# Residue changes in a nanobody against a bacterial cell division protein

The target is a cell division protein from Bacteria, shown here as a sequence that may be one domain of it: MARKNEYGDIKEAEKVNTVLSDTTSFNGIMKFKTSLKINGKFNGEIISEGFLIVGERATVKANIKADSVVIAGEVKGNVEARERLELLSTGKLYGNIKTKKLKMADGVIFEGKCEMIRPDMDKQVDRSGILSTSSNSIGVV
The starting binder is a nanobody, numbered sequentially along the chain: DVQLVESGGGLVQPGGSLRLSCAASESTIKGYLMAWYRQGPGEQRELVAVITSGGYTNYADSVKGRFTISRDNAKNMVYLLMSNLRPEDTAVYYCNRDEYGPWGQGTQVTVSS

A model of the two together, with the target as the first chain:
């Protein structure tokens, strides 16, 4: 029987306002549904349906996927914030961004590419891919 | 550097309410993570609540549902509304930019019968 490692390197956080202290060093995959504030060192991967805060003193080397992300510290890795990403004046991000909404305060350091997730602004074109006419029979009939 | 002055503390009965204010000067708080902390007698200073420039909030478990942090970037103010106060909430309360820089003198909150 394989040993269950409930206290191993991988831990899922399911708390509303979990805080990893500035003396914490974590390596692994962190999953959570509500909120997490990181004040220490984190290496690995962060996967969430919720809200991540990277505090001013935090150093995060990870790819991040969450609904909302706030960066006041240093992040090395790609960030997918499905709903929004806020970079505060102390924030440093080295990696690519994918998000629907982006706020950057003055003084942010950002080095990477930004892809904005558009709402369905082209949906009318795609849904009516036959924009030419409703009686379009050009050569196709 | 930002200068922070806390006010609004006092003596209150258990179950009572208080509103703390933090007035910032010399620098804007706009763009920065702001927070309230507290320190009881003989205890370490602990984080109570945080608020981003965009208004996102997060709370310590001990105060969740009883305290509300807010900010007014235009007035350069941060607030802490405390409800259903308990004796264990007795502490000096401090405002700071995510533990950055010097602490102010704080404001004393005492919850006693």
């Amino acid at each position: 029987m394989a040993r269950k490692n409930e206290y191993g390197d991988i831990k899922e956080a399911e708390k509303v306002n979990t805080v990893l202290s500035d003396t914490t060093s974590f390596n692994g995959i962190m999953k959570f549904k509500t909120s997490l504030k990181i004040n220490g060192k984190f290496n690995g991967e962060i996967i969430s349906e919720g809200f991540l805060i990277v505090g001013e003193r935090a150093t995060v080397k990870a790819n991040i996927k969450a609904d909302s992300v706030v960066i006041a510290g240093e992040v090395k890795g790609n960030v997918e914030a499905r709903e929004r990403l806020e970079l505060l004046s102390t924030g440093k991000l080295y990696g690519n961004i994918k998000t629907k909404k982006l706020k950057m305060a003055d003084g942010v350091i950002f080095e990477g590419k930004c892809e904005m997730i558009r709402p369905d602004m082209d949906k009318q074109v795609d849904r009516s891919g036959i924009l030419s006419t409703s009686s379009n029979s050009i050569g196709v009939v | 550097d930002v200068q922070l002055v806390e006010s609004g503390g006092g003596l209150v009965q258990p179950g009572g309410s208080l509103r703390l204010s933090c007035a910032a000067s010399e620098s804007t708080i706009k763009g920065y993570l702001m927070a309230w902390y507290r320190q009881g007698p003989g205890e370490q200073r602990e984080l109570v609540a945080v608020i981003t420039s965009g208004g996102y909030t997060n709370y310590a478990d001990s105060v969740k549902g009883r305290f509300t942090i807010s900010r007014d970037n235009a007035k350069n103010m941060v607030y802490l509304l405390m409800s259903n106060l308990r004796p264990e909430d007795t502490a000096v309360y401090y405002c700071n930019r995510d533990e950055y820089g010097p602490w102010g003198q704080g404001t004393q909150v005492t919850v006693s019968s």
Structures and outcomes alike are computed, not measured: the effect of each change is inferred from how a structure prediction model rates the interface.

1. The first round tests N58→V, in CDR2. Benchmarked against the starting design, which is the current lead, the variant is predicted to rank lower for binding, so N58 stays. The mutation swaps a polar amide side chain for a smaller, nonpolar one. Neither the starting design nor the variant is placed on the target with confidence, so there are no reliable contacts to compare, and the reason for the drop stays open.

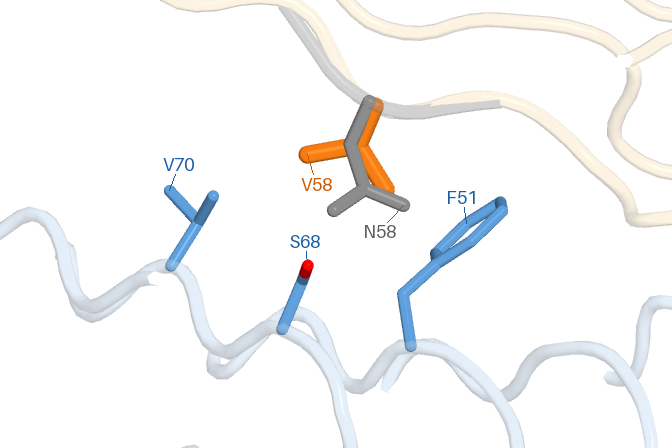
N58→V, with the old side chain in gray, the new one in orange and target residues F51, S68 and V70 in blue; the old binder is laid onto the new pose. Here and below, any dashes link polar atoms that lie close in one sampled model; the description keeps to bonds found in a majority of the models.

2. This round joins two CDR2 mutations, T52→S + T57→V. Scoring the pair suggests much better binding to the target, a large predicted gain, and both are carried forward. The model now places the binder with confidence. The binder's S52 sits against the target's V70 and hydrogen-bonds to E86, while V57 only grazes F51. Serine is smaller than threonine but keeps the hydroxyl, which may suit this spot. The two mutations are never tested apart, so the gain belongs to the pair.

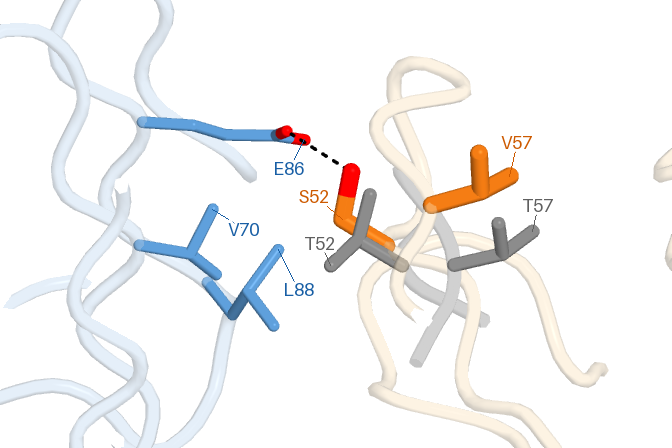
T52→S + T57→V, with target residues V70, E86 and L88.

3. N58→F returns to CDR2, now on the new lead. The verdict is a badly impaired binder, by prediction, and N58 is kept. In the current lead, N58 hydrogen-bonds to the target's N17 and S35 and rests against F51. With phenylalanine, the model finds no placement it trusts. A likely reason is that phenylalanine is larger and has no polar group to replace those hydrogen bonds.

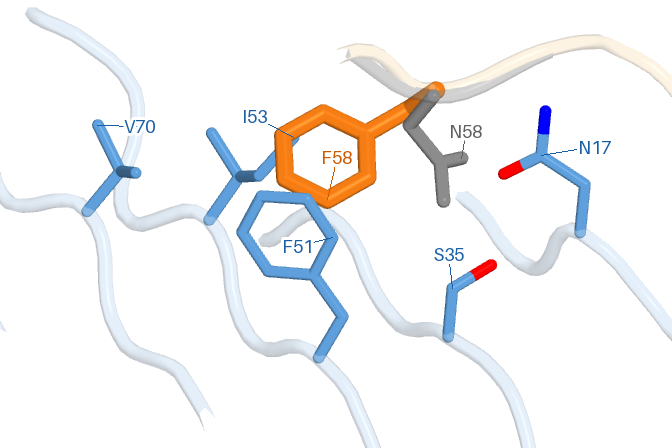
N58→F laid onto the earlier design's pose, with target residues N17, S35, F51, I53 and V70.

4. Two CDR2 positions change together in Y56→G + N58→R. Benchmarked against the current lead, the variant is predicted to rank far lower for binding, and neither mutation is kept. Y56 had packed against the target's F51, V70, R84 and E86, and N58 had held N17 and S35. Glycine has no side chain to pack with, and arginine is longer than asparagine and charged. Either change could be costly; the round cannot say which matters more, and the variant has no dependable pose.

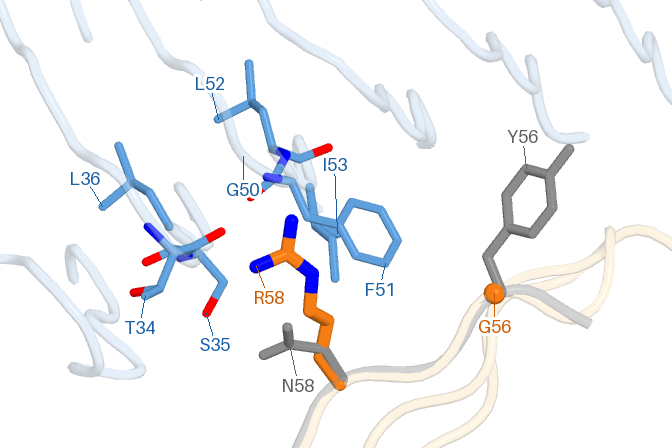
Y56→G + N58→R laid onto the earlier design's pose, with target residues T34, S35, L36, G50, F51, L52 and I53.

5. G31→A + N58→R pairs a CDR1 mutation with one in CDR2. Scoring it suggests much poorer binding to the target, and the lead is unchanged. G31 had met the target's S89 through backbone hydrogen bonds, and N58 had bonded to N17 and S35. Neither set can be read in the variant, whose pose is uncertain. Alanine adds only a methyl group, whereas arginine is a far larger change, but the two effects are not separated here.

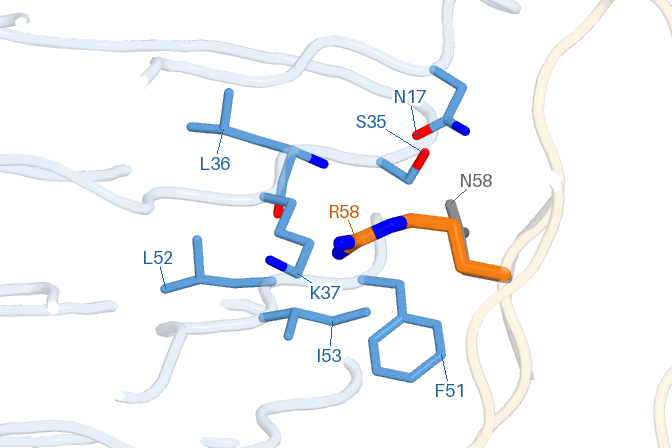
The N58→R part of this round laid onto the earlier design's pose, with target residues N17, S35, L36, K37, F51, L52 and I53.

6. G31→D tests the CDR1 glycine alone. The verdict is again a predicted binder that is strongly impaired, and G31 remains. Its contact with the target's S89 runs through the backbone, and the model no longer places D31 reliably. Because glycine has no side chain, the likeliest problem is the added bulk, at a point where the binder's backbone comes close to the target.

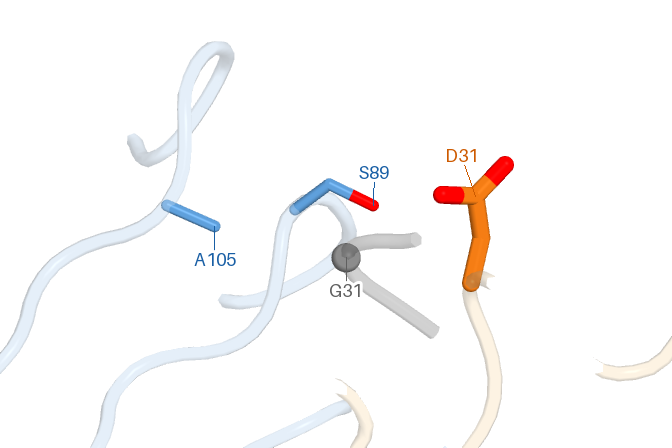
G31→D, with target residues S89 and A105.

7. S53→G trims a small polar residue in CDR2. Benchmarked against the current lead, the variant is predicted to rank far lower for binding, so S53 stays. The contacts do not explain this: S53 makes only slight contact with the target's E86 and L88, and G53 does the same. The size of the predicted loss is a caution that a residue can matter more than its visible contacts suggest.

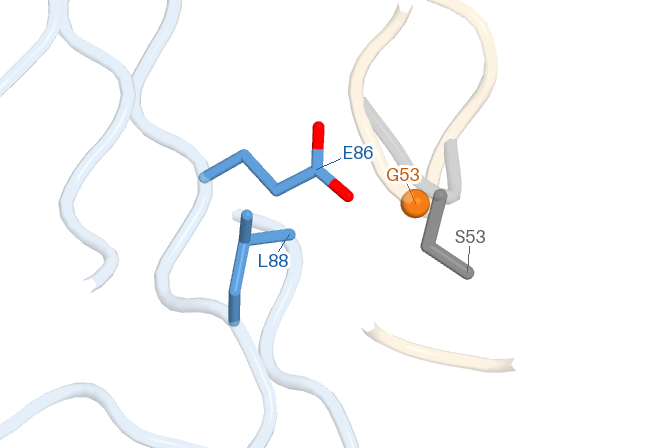
S53→G, with target residues E86 and L88.

8. L33→G + R97→Y changes CDR1 and CDR3 at once. Scoring the pair suggests much poorer binding to the target, and both original residues are retained. L33 had packed against the target's L88, one nonpolar side chain on another, and R97 had formed a salt bridge with E56. Glycine cannot supply the first contact, and uncharged tyrosine cannot supply the second. Both losses are plausible causes, but the round does not divide the blame.

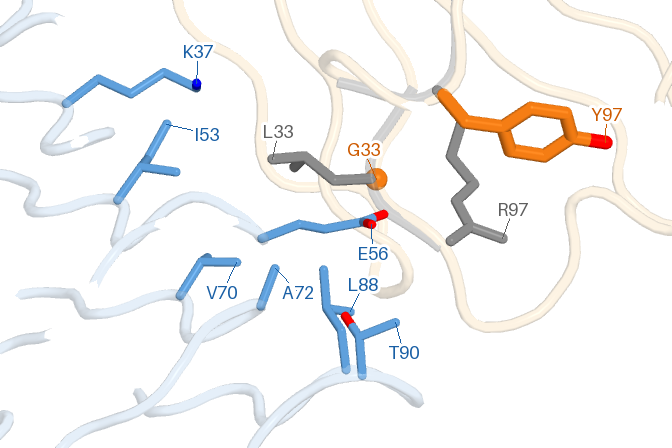
L33→G + R97→Y laid onto the earlier design's pose, with target residues K37, I53, E56, V70, A72, L88 and T90.

9. Y56→H replaces one aromatic ring in CDR2 with a smaller, more polar one. The verdict is a greatly impaired binder, as modelled, and Y56 stays. The tyrosine had lain across the target's F51, V70, R84 and E86. Histidine leaves the model without a confident pose, perhaps because it covers less of the nonpolar surface offered by F51 and V70.

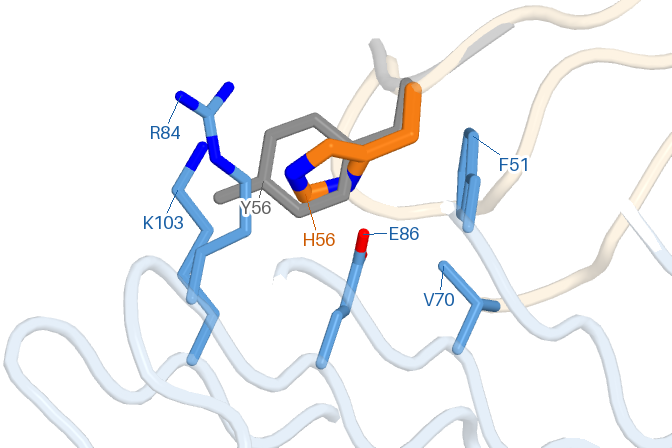
Y56→H laid onto the earlier design's pose, with target residues F51, V70, R84, E86 and K103.

10. E99→D keeps the negative charge in CDR3 but shortens the side chain. Benchmarked against the current lead, the variant is predicted to rank far lower for binding, and E99 is kept. At first sight the contacts point the other way: E99 had only brushed the target's R57, while D99 forms a salt bridge with it. However, the whole pose shifts. One possibility is that the shorter acid reaches R57 only at the expense of the fit elsewhere.

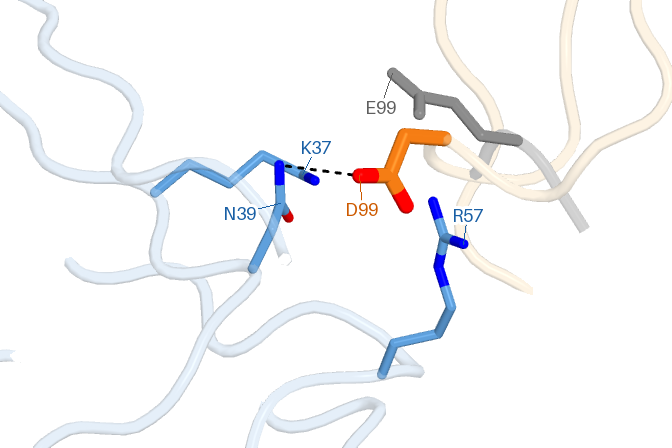
E99→D, with target residues K37, N39 and R57.

11. G54→M puts a long side chain on a CDR2 glycine. Scoring it suggests much poorer binding to the target, and G54 stays. The glycine's backbone had hydrogen-bonded to the target's E86 and K103. No trustworthy pose remains with methionine, and those bonds can no longer be counted on. Size is the probable obstacle, since a bulky side chain now sits where there was none.

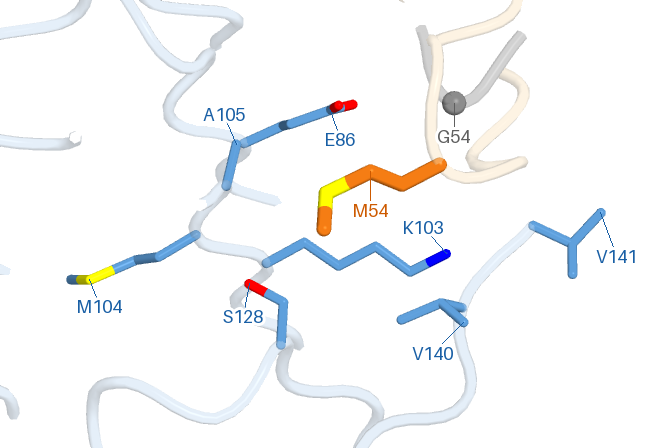
G54→M, with target residues E86, K103, M104, A105, S128, V140 and V141.

12. G31→V + Y32→N alters two neighbors in CDR1. The verdict is a heavily impaired binder, again a prediction, and neither mutation is adopted. G31 had made its backbone hydrogen bonds to the target's S89, and Y32 had packed on S89 and T90. Valine adds bulk at 31, while asparagine gives up the broad aromatic ring at 32. The pose is lost to confidence, and the share of each mutation is unknown.

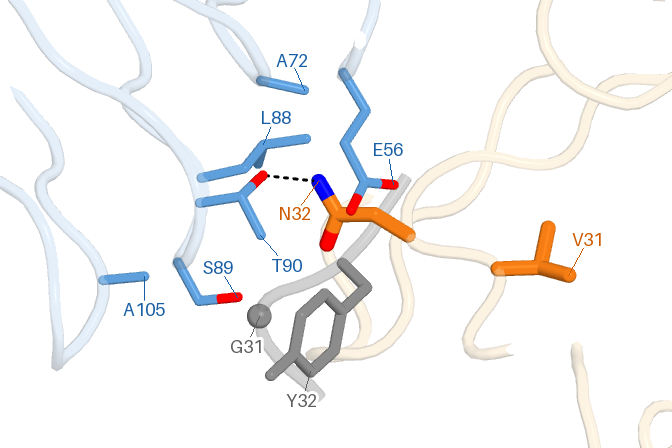
G31→V + Y32→N, with target residues E56, A72, L88, S89, T90 and A105.

13. Y56→M exchanges the CDR2 tyrosine for a flexible, nonpolar side chain. Benchmarked against the current lead, the variant is predicted to rank higher for binding, a plain gain, and M56 is carried forward. Like the tyrosine, it packs on the target's F51, V70 and R84; it adds S68 and gives up E86. Elsewhere, G54 loses its backbone hydrogen bond to K103. Methionine's nonpolar character probably suits F51 and V70, enough to outweigh what is lost.

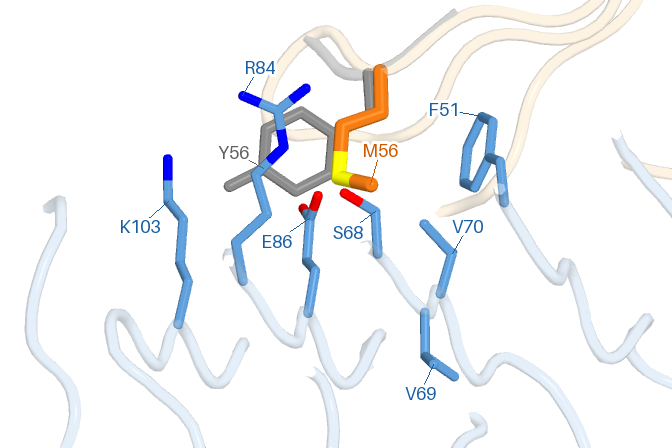
Y56→M, with target residues F51, S68, V69, V70, R84, E86 and K103.

14. M56→W tries a large aromatic side chain at the same CDR2 position. Scoring it suggests poorer binding to the target, a plain drop, and M56 stays. Tryptophan keeps every target contact that methionine had, F51, S68, V70 and R84, and adds V69. Meanwhile, the binder's D61, in the framework, loses its hydrogen bond to the backbone of N17. The bulkier ring may be gaining local contact at the cost of fit nearby.

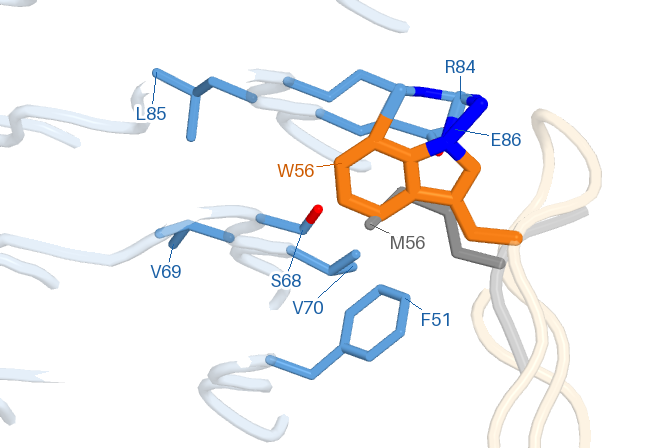
M56→W, with target residues F51, S68, V69, V70, R84, L85 and E86.

15. S53→Y + R97→N combines a CDR2 mutation with one in CDR3. The verdict is a severely impaired binder, by prediction, and the lead is unchanged. S53 had only light contact with the target's E86 and L88, and tyrosine is much larger. R97 had packed on E56 and formed a salt bridge with it, which uncharged asparagine cannot do. The variant has no confident pose, and the two effects remain entangled.

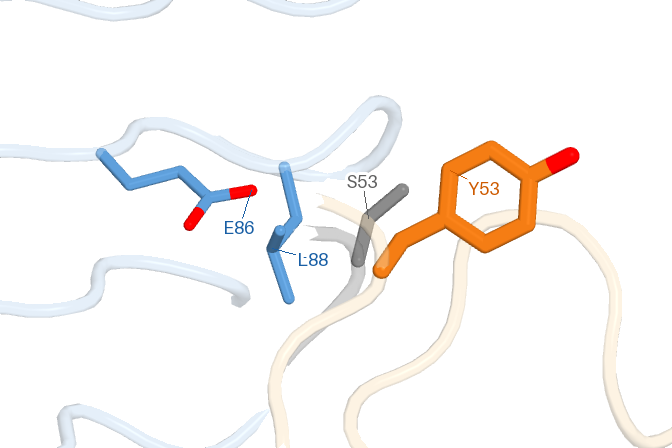
The S53→Y part of this round, with target residues E86 and L88.

16. Y100→T swaps a large aromatic residue in CDR3 for a small polar one. Benchmarked against the current lead, the variant is predicted to rank higher for binding, a plain gain, and T100 is carried forward. Y100 had barely met the target's E56 and R57; T100 packs on both and hydrogen-bonds to E56. There is a price, as D61 loses its bond to the N17 backbone and D98 its packing on E56. The smaller side chain probably allows a closer fit against this polar, charged pair.

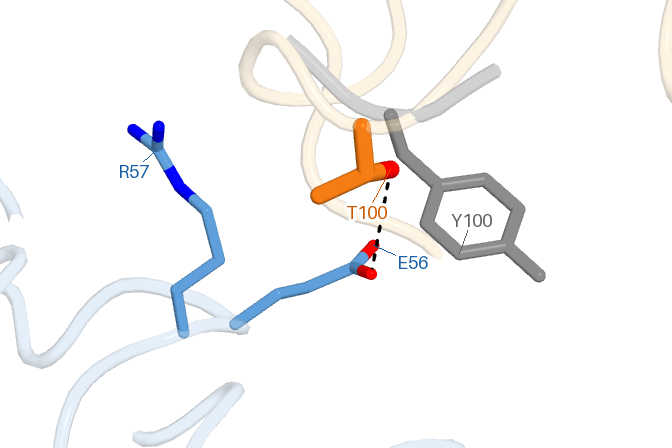
Y100→T, with target residues E56 and R57.

17. Y32→F + G54→P changes CDR1 and CDR2 together. Scoring the pair suggests much poorer binding to the target, and neither mutation is kept. Y32 had packed on the target's S89 and T90, and the backbone of G54 had hydrogen-bonded to E86. Phenylalanine keeps the ring but drops the hydroxyl; proline adds bulk to a position that had no side chain. The latter echoes round 11, but without separate tests the cause is unsettled.

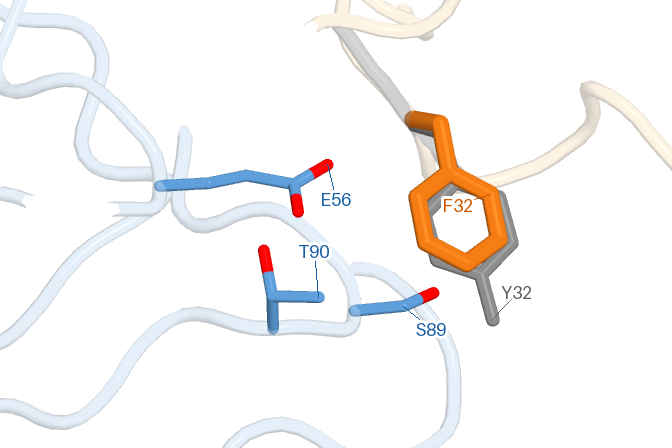
The Y32→F part of this round laid onto the earlier design's pose, with target residues E56, S89 and T90.

The best design overall is the one from round 16, which carries T52→S, T57→V, Y56→M and Y100→T and is predicted to bind far better than the start: DVQLVESGGGLVQPGGSLRLSCAASESTIKGYLMAWYRQGPGEQRELVAVISSGGMVNYADSVKGRFTISRDNAKNMVYLLMSNLRPEDTAVYYCNRDETGPWGQGTQVTVSS

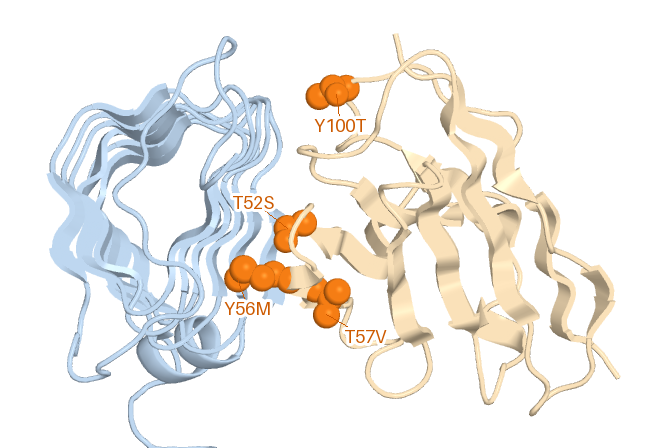
The whole final complex, with the target in pale blue, the binder in pale orange and the side chains that differ from the start as orange spheres.

What this target wants from a binder, as far as the predictions show, begins with a nonpolar patch around F51 and V70. They favor methionine at binder position 56, over tyrosine, tryptophan and histidine. Beside it, position 58 favors asparagine, compact and polar, which bonds to S35 in the final model; phenylalanine fares badly there, and arginine appears only in failing pairs. Serine at 52 bonds to E86, though its gain came together with valine at 57.

Positions 31 and 54 favor glycine, whose backbone meets S89 and E86. Side chains there are best avoided: aspartate at 31 and methionine at 54 each fail alone in the predictions. Serine at 53 is also worth keeping, although its contacts do not show why.

The charged residues of the target call for partners of opposite charge. In the final model, R97 pairs with E56, D98 with K37 and E99 with R57. Shortening E99 is predicted to be costly, while the loss of R97 was seen only alongside other mutations. Small, polar threonine at 100 adds to the hold on E56. In CDR1, L33 packs on A72 and L88, and Y32 on S89 and T90; keeping both is the cautious choice, since neither was tested alone.